# Minibinder mutations against a DUF3990 domain-containing protein

A glycine, lacking any side chain but flanked by isoleucine and valine on a β-strand, marks this site on a DUF3990 domain-containing protein from Bacillales. The binder is an 84-residue minibinder. Every structure and outcome described here comes from computational prediction rather than measurement.

Target sequence: MNNNQISNRTFTKLSKIWYHGTSSEYFDSLSNNIDLSQCKEYTDFGKGFYLTSNFNQASKHAENRVAFEGEAIVFVFELNIGKLKSDFSSKIWVEMNPEWSDFIYLNRSKLETFTHGYDYVYGGVADGKIHTVIKNRDQGRIDSETFYKYVCNYPNYDQLSIHNQEIFDYNIINKIGVVNAYVKSKQYNGIKELGS

Starting binder: MPEKKRIRLTYTNLSEPKQPVKEAEADLFLISKEPGNPDLYRIELGDQFILETGNAGGSIYGFRNVDGKPQLLRFFIHKIEVLD

Folding the sequences together gives this model.
């Protein structure tokens, strides 16, 4: 049994709903046209816009993005996965294997600039101590096998990175709203049906 | 395709002066129901809409499109009654 396999059933089942967790301070920039040139460099799959099919993952990311003030929010997107698959090039990491980890290392390492030509990438998410592990591999303190073992610990998380500005087309990706990240800490619990 | 319900919504627009409590009839749509993720609902209220996770409370984000640009609105939802 391979515990390192990523379930990509959501992506392969053409899931329509994807999430992006962030701070409310970024609401205006993300509510307008998403501009890939403003995305962070040296990320798992390289500079791009990142989505997850896992709400709890997005919610935790949003919480981590909130500074002293602001609110943890989750943007909700509807994706036409079929059109994305038919019209754009991709790399799909069906499991967290050594090749996946080497790809992450190449994208995150600052020793040399690496860029790939994929329009989007899907796969697992590297472990949270990624900056330290990258530095240790850069310095030759760990080899690729040790690096892989350190980063392949989130089998239930996924990410879809978008690297081509043309994908931000209403017929492919549509922002359908924003919700609060803190589902479990609500002041008021949800929808109540009449005569419940 | 989305299942639709008619509701009565009791709400406050937090950006509105004096923040009056309002009531309105609106349409509620179930957008997504996936294991491991919260249910996702959309409430259509005139030219505004609100995205709701079913477990959310207190202040909730809504939108209104002005000249093709979404405008963030903040609501406090006091009550949702299904009217069928």
């Amino acid at each position: 049994m391979n515990n390192n396999q990523i379930s990509n059933r959501t992506f392969t089942k053409l899931s329509k709903i994807w999430y992006h967790g962030t701070s409310s301070e970024y609401f205006d920039s993300l509510s307008n046209n998403i501009d890939l040139s403003q995305c962070k460099e040296y990320t798992d799959f390289g500079k791009g816009f990142y989505l997850t099919s896992n709400f709890n993952q997005a919610s935790k990311h949003a919480e981590n993005r909130v500074a002293f003030e602001g609110e943890a929010i989750v943007f909700v997107f509807e994706l036409n996965i079929g059109k994305l698959k038919s019209d754009f090039s991709s790399k799909i990491w069906v499991e967290m294997n050594p090749e996946w980890s080497d790809f992450i290392y190449l994208n995150r390492s600052k020793l040399e600039t690496f860029t790939h030509g994929y329009d989007y990438v899907y796969g697992g998410v590297a472990d949270g101590k990624i900056h330290t592990v990258i530095k240790n591999r850069d310095q030759g303190r760990i080899d690729s096998e040790t690096f892989y073992k350190y980063v392949c610990n989130y089998p239930n998380y996924d990410q879809l990175s978008i690297h081509n500005q043309e994908i931000f087309d209403y017929n492919i990706i549509n922002k359908i709203g924003v919700v609060n990240a803190y589902v479990k800490s609500k002041q008021y619990n949800g929808i109540k049906e009449l005569g419940s | 395709m989305p299942e639709k319900k008619r509701i009565r919504l009791t709400y406050t627009n937090l950006s509105e002066p004096k923040q009056p409590v309002k009531e309105a009839e609106a349409d509620l749509f179930l957008i997504s129901k996936e294991p491991g993720n919260p249910d996702l609902y959309r409430i259509e209220l005139g030219d505004q809409f609100i995205l709701e996770t079913g477990n959310a409370g207190g202040s909730i984000y809504g939108f209104r499109n002005v000249d093709g640009k979404p405008q963030l609105l903040r609501f406090f939802i006091h009550k949702i009654e299904v009217l069928d």

In the starting model, binder Leu51 and Phe63 lie against that glycine, target Gly177, while binder Thr53 and Tyr61 cover the next stretch of the strand. Nearby, binder Arg74 forms a salt bridge with target Glu71. Each mutation is made in the binder and judged against the incumbent, the best design so far.

## Lys5→Arg

The calculation is indifferent to Lys5→Arg, so the starting design remains the incumbent. This first-strand position keeps its positive charge, and neither side chain holds a steady contact with the target. Elsewhere, binder Pro70 loses its contact with target Ser31 at no evident cost.

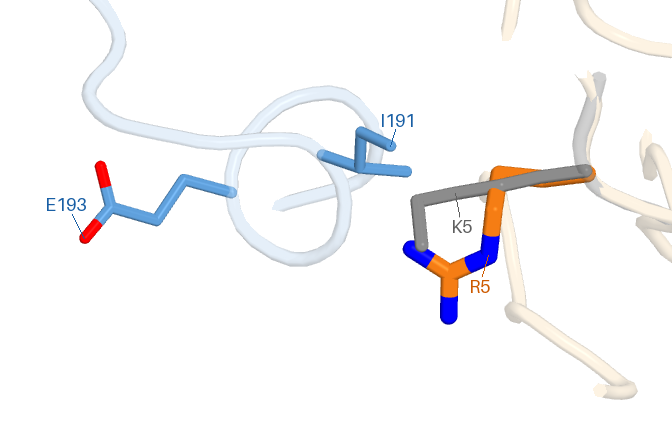
Lys5→Arg near target Ile191 and Glu193, with the old side chain in gray, the new one in orange and target residues in blue. Only one of the repeated predictions is pictured each time, with dashes for its possible hydrogen bonds; the text goes by what most predictions agree on, which may be fewer bonds.

## Glu52→Phe

Glu52→Phe is favored by the calculation and becomes the incumbent. From the fourth strand, both residues rest against target Ile191, a helix residue. An isoleucine side chain offers nothing to a carboxylate, so the gain plausibly comes from giving it a nonpolar partner. The contact between binder Pro70 and target Ser31 disappears here too.

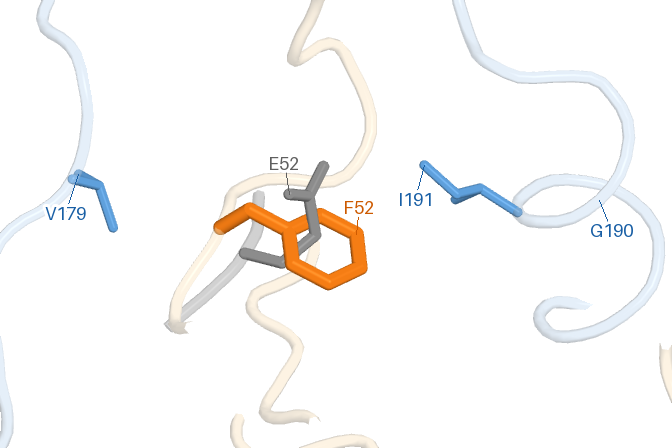
Glu52→Phe with target Val179, Gly190 and Ile191.

## Leu40→Phe

Leu40→Phe is strongly disfavored, and leucine stays. On the third strand, leucine only grazes target Ile17, Val76, Ile176 and Val179, whereas phenylalanine presses against target Tyr19, Phe55, Val76 and Val179.

The binder also shifts on the target. Its Asn37 meets target Tyr19, and its Thr53 trades target Phe55 for Val183. The ring probably needs more room than the original arrangement allows, so its new contacts come at the expense of the overall fit.

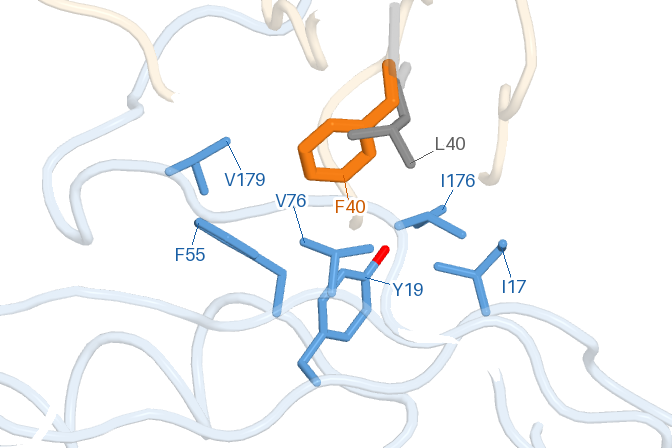
Leu40→Phe among target Ile17, Tyr19, Phe55, Val76, Ile176 and Val179.

## Leu51→Arg

The calculation disfavors Leu51→Arg by a wide margin, and the mutation is dropped. Leucine on the fourth strand covers target Val76, Gly177 and Val179. The mutant cannot be placed reliably on the target, so the arginine's contacts are unknown. A likely explanation is that this nonpolar patch cannot accommodate a long, charged side chain or replace the water around it.

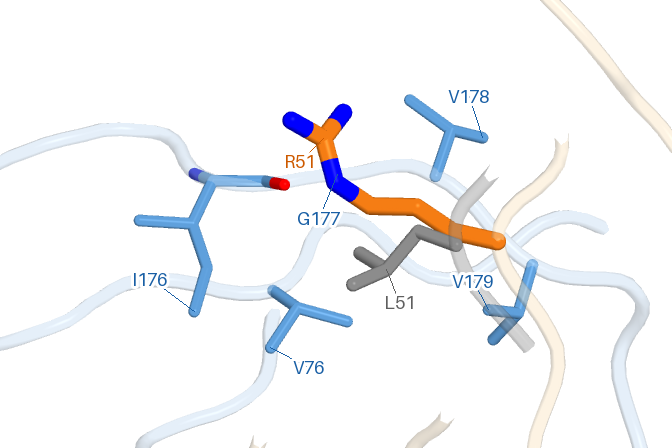
Leu51→Arg with target Val76 and the strand from Ile176 to Val179.

## Tyr61→Phe

Tyr61→Phe comes out level with the incumbent and is not kept. Removing the hydroxyl removes a hydrogen bond to target Glu71, but the fifth-strand ring still lies against target Ile73, Val178, Val179 and Asn180. This suggests that the hydrogen bond adds little, as is common where water can serve as an alternative partner.

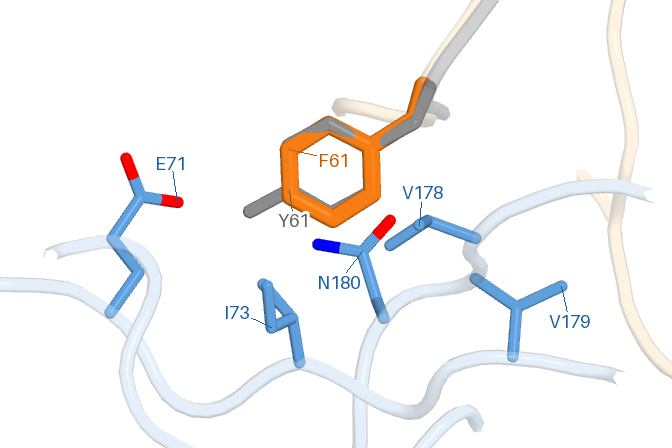
Tyr61→Phe beside target Glu71, Ile73, Val178, Val179 and Asn180.

## Asn55→Glu

Asn55→Glu is neither favored nor disfavored, leaving the incumbent in place. The loop asparagine has no lasting target contact, while glutamate reaches target Val183. Binder Ile77 also picks up target Tyr188. These additions bring no predicted advantage, perhaps in part because valine cannot satisfy the new charge.

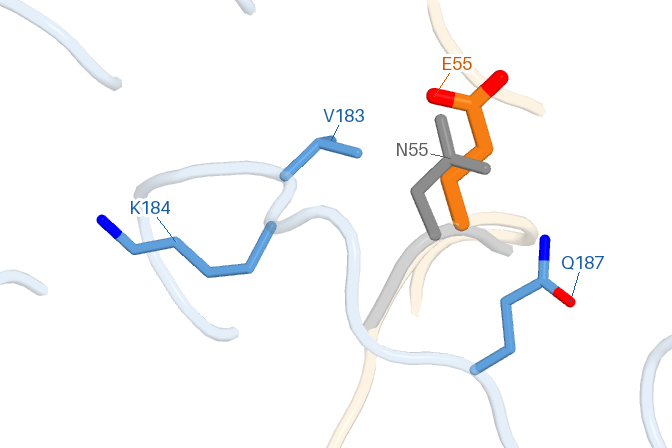
Asn55→Glu near target Val183, Lys184 and Gln187.

## Ser59→Gln

The calculation shows no preference for Ser59→Gln, and serine is retained. In the incumbent this loop residue only brushes target Asn180. Glutamine hydrogen-bonds to target Glu71 and, through its backbone, to target Asn180, while binder Asn37 gains packing against target Phe55. The cost of ordering a flexible polar side chain may cancel the benefit.

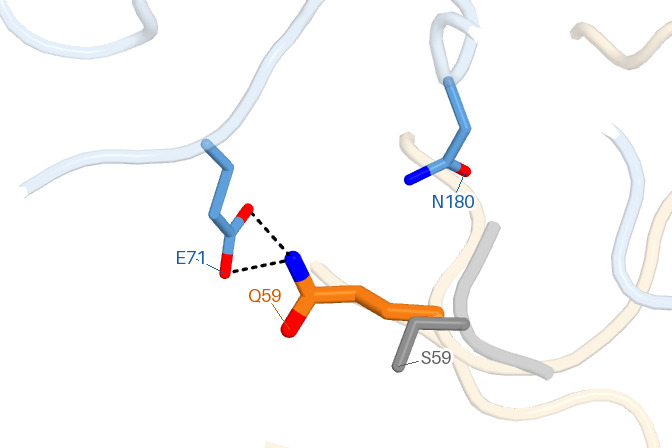
Ser59→Gln with target Glu71 and Asn180.

## Gly58→Phe

Gly58→Phe makes no appreciable difference and is not carried forward. The loop glycine has no regular partner on the target, and the added ring leans on target Asn189. A polar amide probably offers the ring little hydrophobic surface to bury.

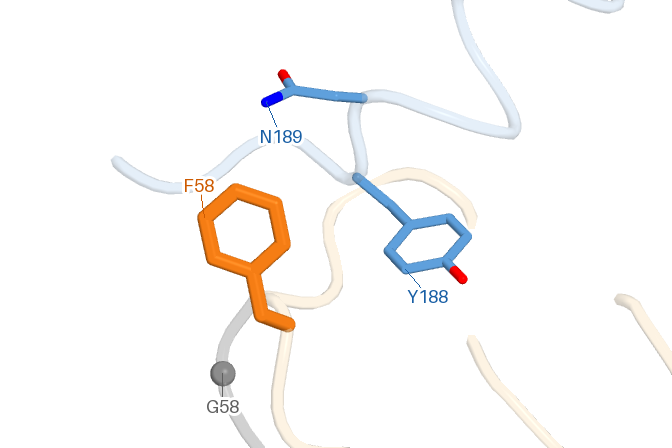
Gly58→Phe beside target Tyr188 and Asn189.

## Gly57→Asp

With Gly57→Asp the result is a near tie, so the incumbent stands. Glycine in this loop skims target Asn180 and Tyr188, and aspartate instead makes glancing contact with target Lys184. The charges are complementary, but no salt bridge forms in the model, which may be why nothing is gained.

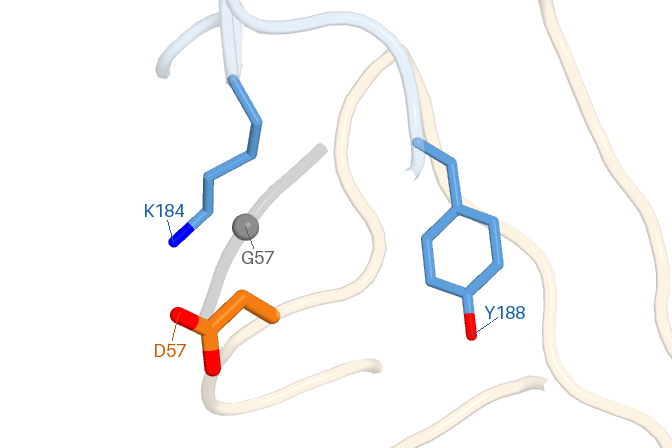
Gly57→Asp near target Lys184 and Tyr188.

## Ala56→Glu

Ala56→Glu is neutral in the calculation, and alanine stays. A faint contact with target Tyr188 gives way to a salt bridge with target Lys186. An ion pair on a loop often does little more than repay the hydration its partners give up, and that may be the case here.

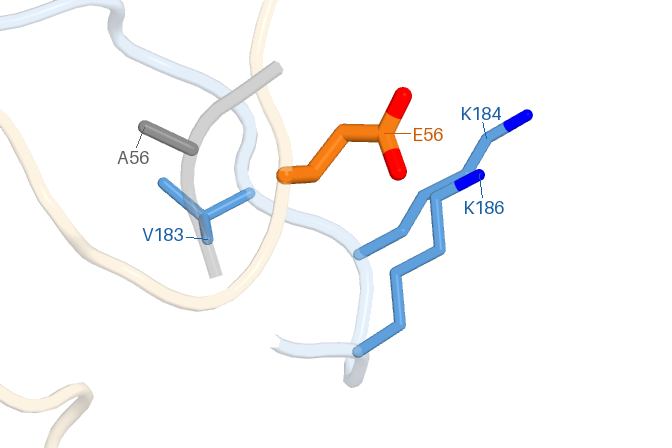
Ala56→Glu with target Val183, Lys184 and Lys186.

## Ala56→Lys

The Ala56→Lys mutant fares about as well as the incumbent and does not replace it. Lysine lies along target Lys184 and Tyr188, making fuller contact than alanine does. With opposite charges giving the same outcome, this loop position appears insensitive to charge despite the nearby target lysines.

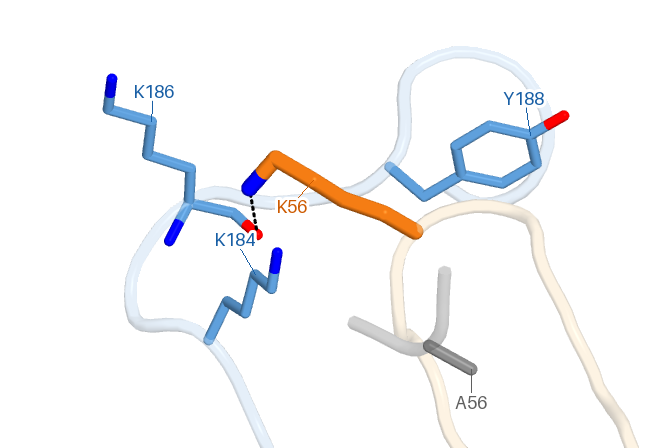
Ala56→Lys with target Lys184, Lys186 and Tyr188.

## Ile60→Tyr

The calculation does not separate Ile60→Tyr from the incumbent, which is kept. Isoleucine on the fifth strand sits against target Tyr188, whereas tyrosine finds no stable contact. The original packing therefore seems dispensable, and the larger side chain does not buy a larger interface.

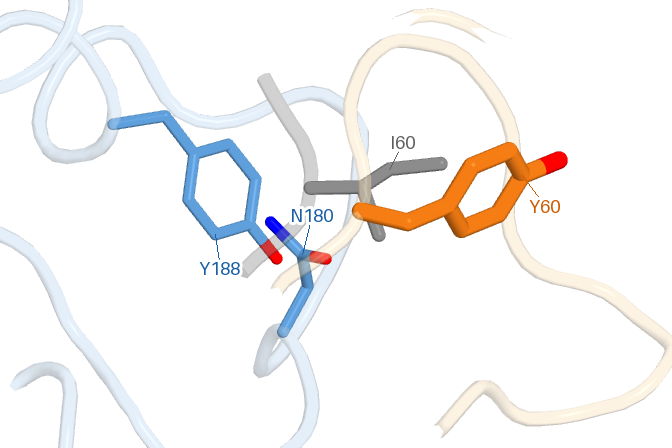
Ile60→Tyr near target Asn180 and Tyr188.

## Phe63→Tyr

Phe63→Tyr leaves the prediction essentially unchanged and is not adopted. The fifth-strand ring keeps its place against target Phe27, Gly177 and Val178, and tyrosine adds a hydrogen bond to the backbone of that valine. Binder Asn37 also settles against target Phe55. The new bond may only compensate for taking the hydroxyl out of water.

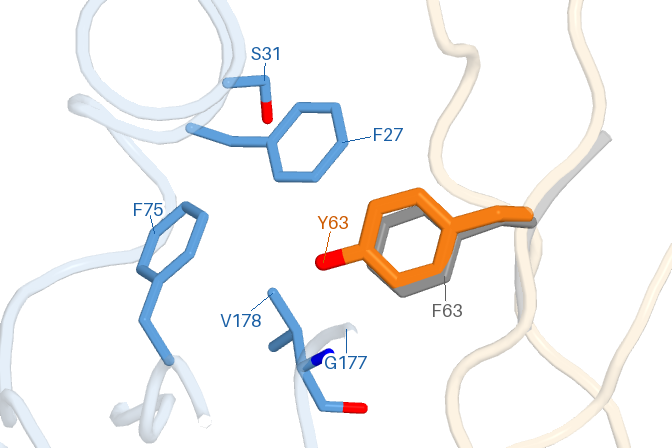
Phe63→Tyr among target Phe27, Ser31, Phe75, Gly177 and Val178.

## Val82→Glu

No clear preference emerges for Val82→Glu, so valine remains. Neither residue at this sixth-strand position engages the target consistently in these models, which fits the tolerance for a switch from nonpolar to charged.

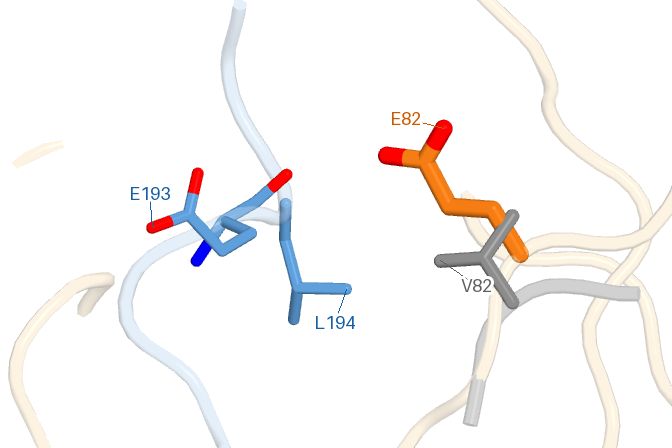
Val82→Glu near target Glu193 and Leu194.

## Gly54→Ser

The calculation favors Gly54→Ser, which joins Glu52→Phe in the new incumbent. Glycine, in the loop after the fourth strand, lightly touches target Ile191. Serine makes similarly marginal contact with target Gln187 and Ile191, so the contacts do not explain the gain. One possibility is that serine, having less backbone freedom than glycine, steadies the loop.

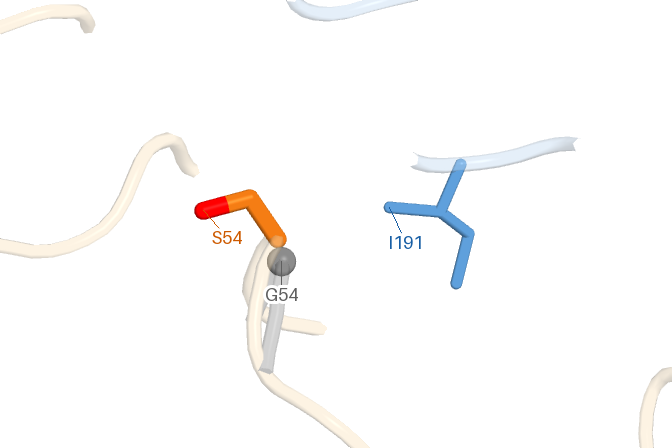
Gly54→Ser beside target Ile191.

## Phe63→Glu

Phe63→Glu is favored and is carried forward alongside Glu52→Phe/Gly54→Ser. Glutamate gives up the ring's contacts with target Gly177 and Val178, stays against target Phe27 and forms a salt bridge with target Lys175. Elsewhere, binder Phe49 now covers target Gly177, and binder Gly57 gains a main-chain hydrogen bond with the backbone of target Tyr182.

Neither phenylalanine nor tyrosine can form that ion pair, which may explain why glutamate helps where tyrosine is neutral. The accompanying contacts could also contribute, and the tyrosine mutant lacks Ser54, so the comparison is imperfect.

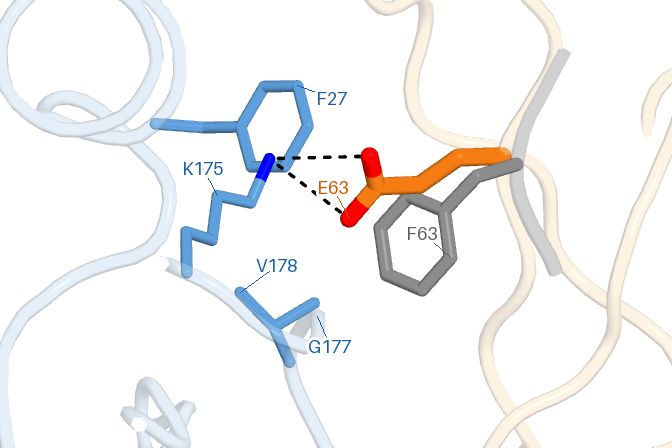
Phe63→Glu with target Phe27, Lys175, Gly177 and Val178.

## Ala56→Phe

Ala56→Phe ranks about even with the incumbent and is set aside. Alanine now just reaches target Tyr182 and Lys184, while phenylalanine rests on target Tyr188 and Ile191. Binder Asn37 gains packing with target Phe55, and binder Ser32 loses target Ile17. Together with the glutamate and lysine mutants, this suggests that side-chain contacts from position 56 count for little.

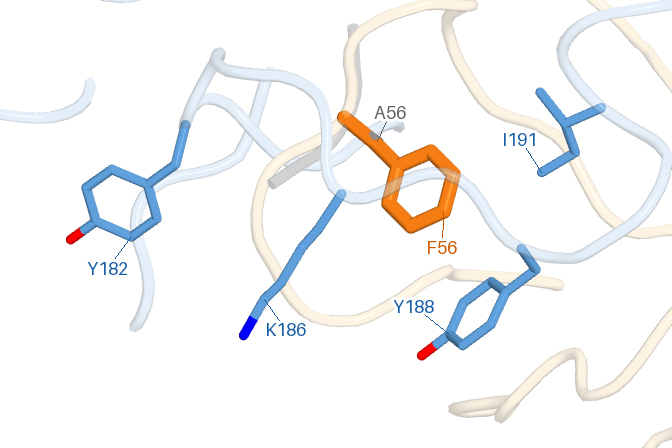
Ala56→Phe among target Tyr182, Lys186, Tyr188 and Ile191.

## Asn37→Arg

The calculation treats Asn37→Arg as roughly equivalent, and the incumbent holds. The loop asparagine hydrogen-bonds to the backbone of target Ser53 and Phe55. Arginine bonds to the backbone of target Ile17 and Ser53 and also lies against that serine, while binder Ser32 loses contact with target Ile17. One way of holding the target backbone seems to substitute for another.

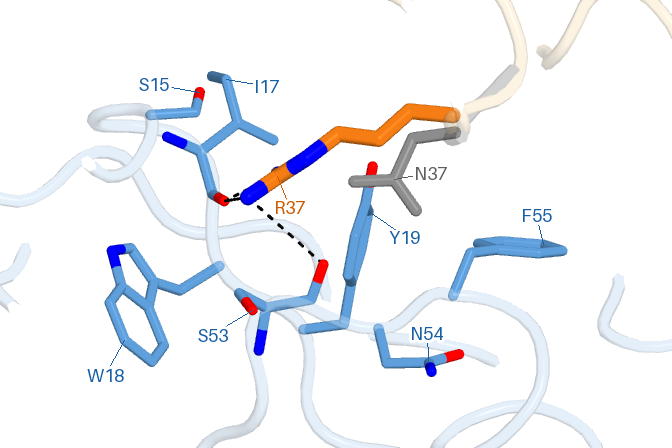
Asn37→Arg near target Ile17, Tyr19, Ser53 and Phe55.

## Glu52→Phe/Gly54→Ser/Phe63→Glu

The best design overall carries Glu52→Phe/Gly54→Ser/Phe63→Glu. The calculation strongly favors it over the start, and its interface is predicted with confidence.

Final binder: MPEKKRIRLTYTNLSEPKQPVKEAEADLFLISKEPGNPDLYRIELGDQFILFTSNAGGSIYGERNVDGKPQLLRFFIHKIEVLD

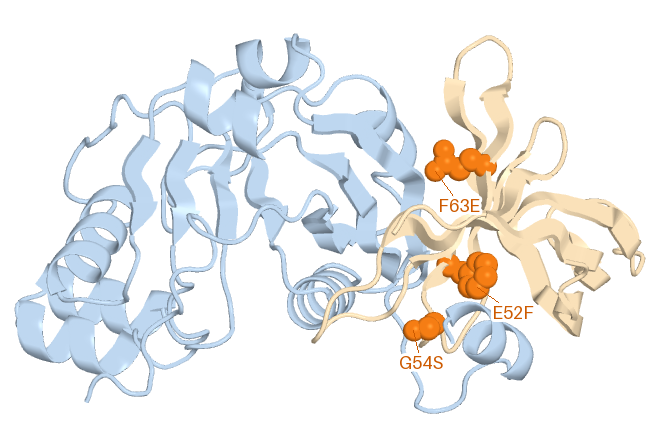
The final complex, with the target in pale blue, the binder in pale orange and the side chains that differ from the start as orange spheres.

## What the target wants from a binder

The predictions favor a nonpolar center over target Val76 and the strand around target Gly177. Binder Leu51 occupies it, with Phe49, Thr53 and Tyr61 alongside. At binder position 61 an aromatic ring serves with or without its hydroxyl. Against target Ile191, phenylalanine is preferred to glutamate at binder position 52, and binder Tyr41 covers the same helix.

Around this center, the predictions favor glutamate at binder position 63, within reach of target Lys175, and serine over glycine at binder position 54. Binder position 37 can hydrogen-bond to the target backbone with either asparagine or arginine. The final model also pairs binder Arg74 with target Glu71 and binder Glu34 with target Ser15, though no mutant tests those binder residues.

The changes to avoid, according to the predictions, are a long charged side chain such as arginine at binder position 51 and a bulky ring such as phenylalanine at position 40. Leucine suits both. Added side-chain contacts from binder loop positions 55 to 59 are tolerated, but none of those tried improves predicted binding.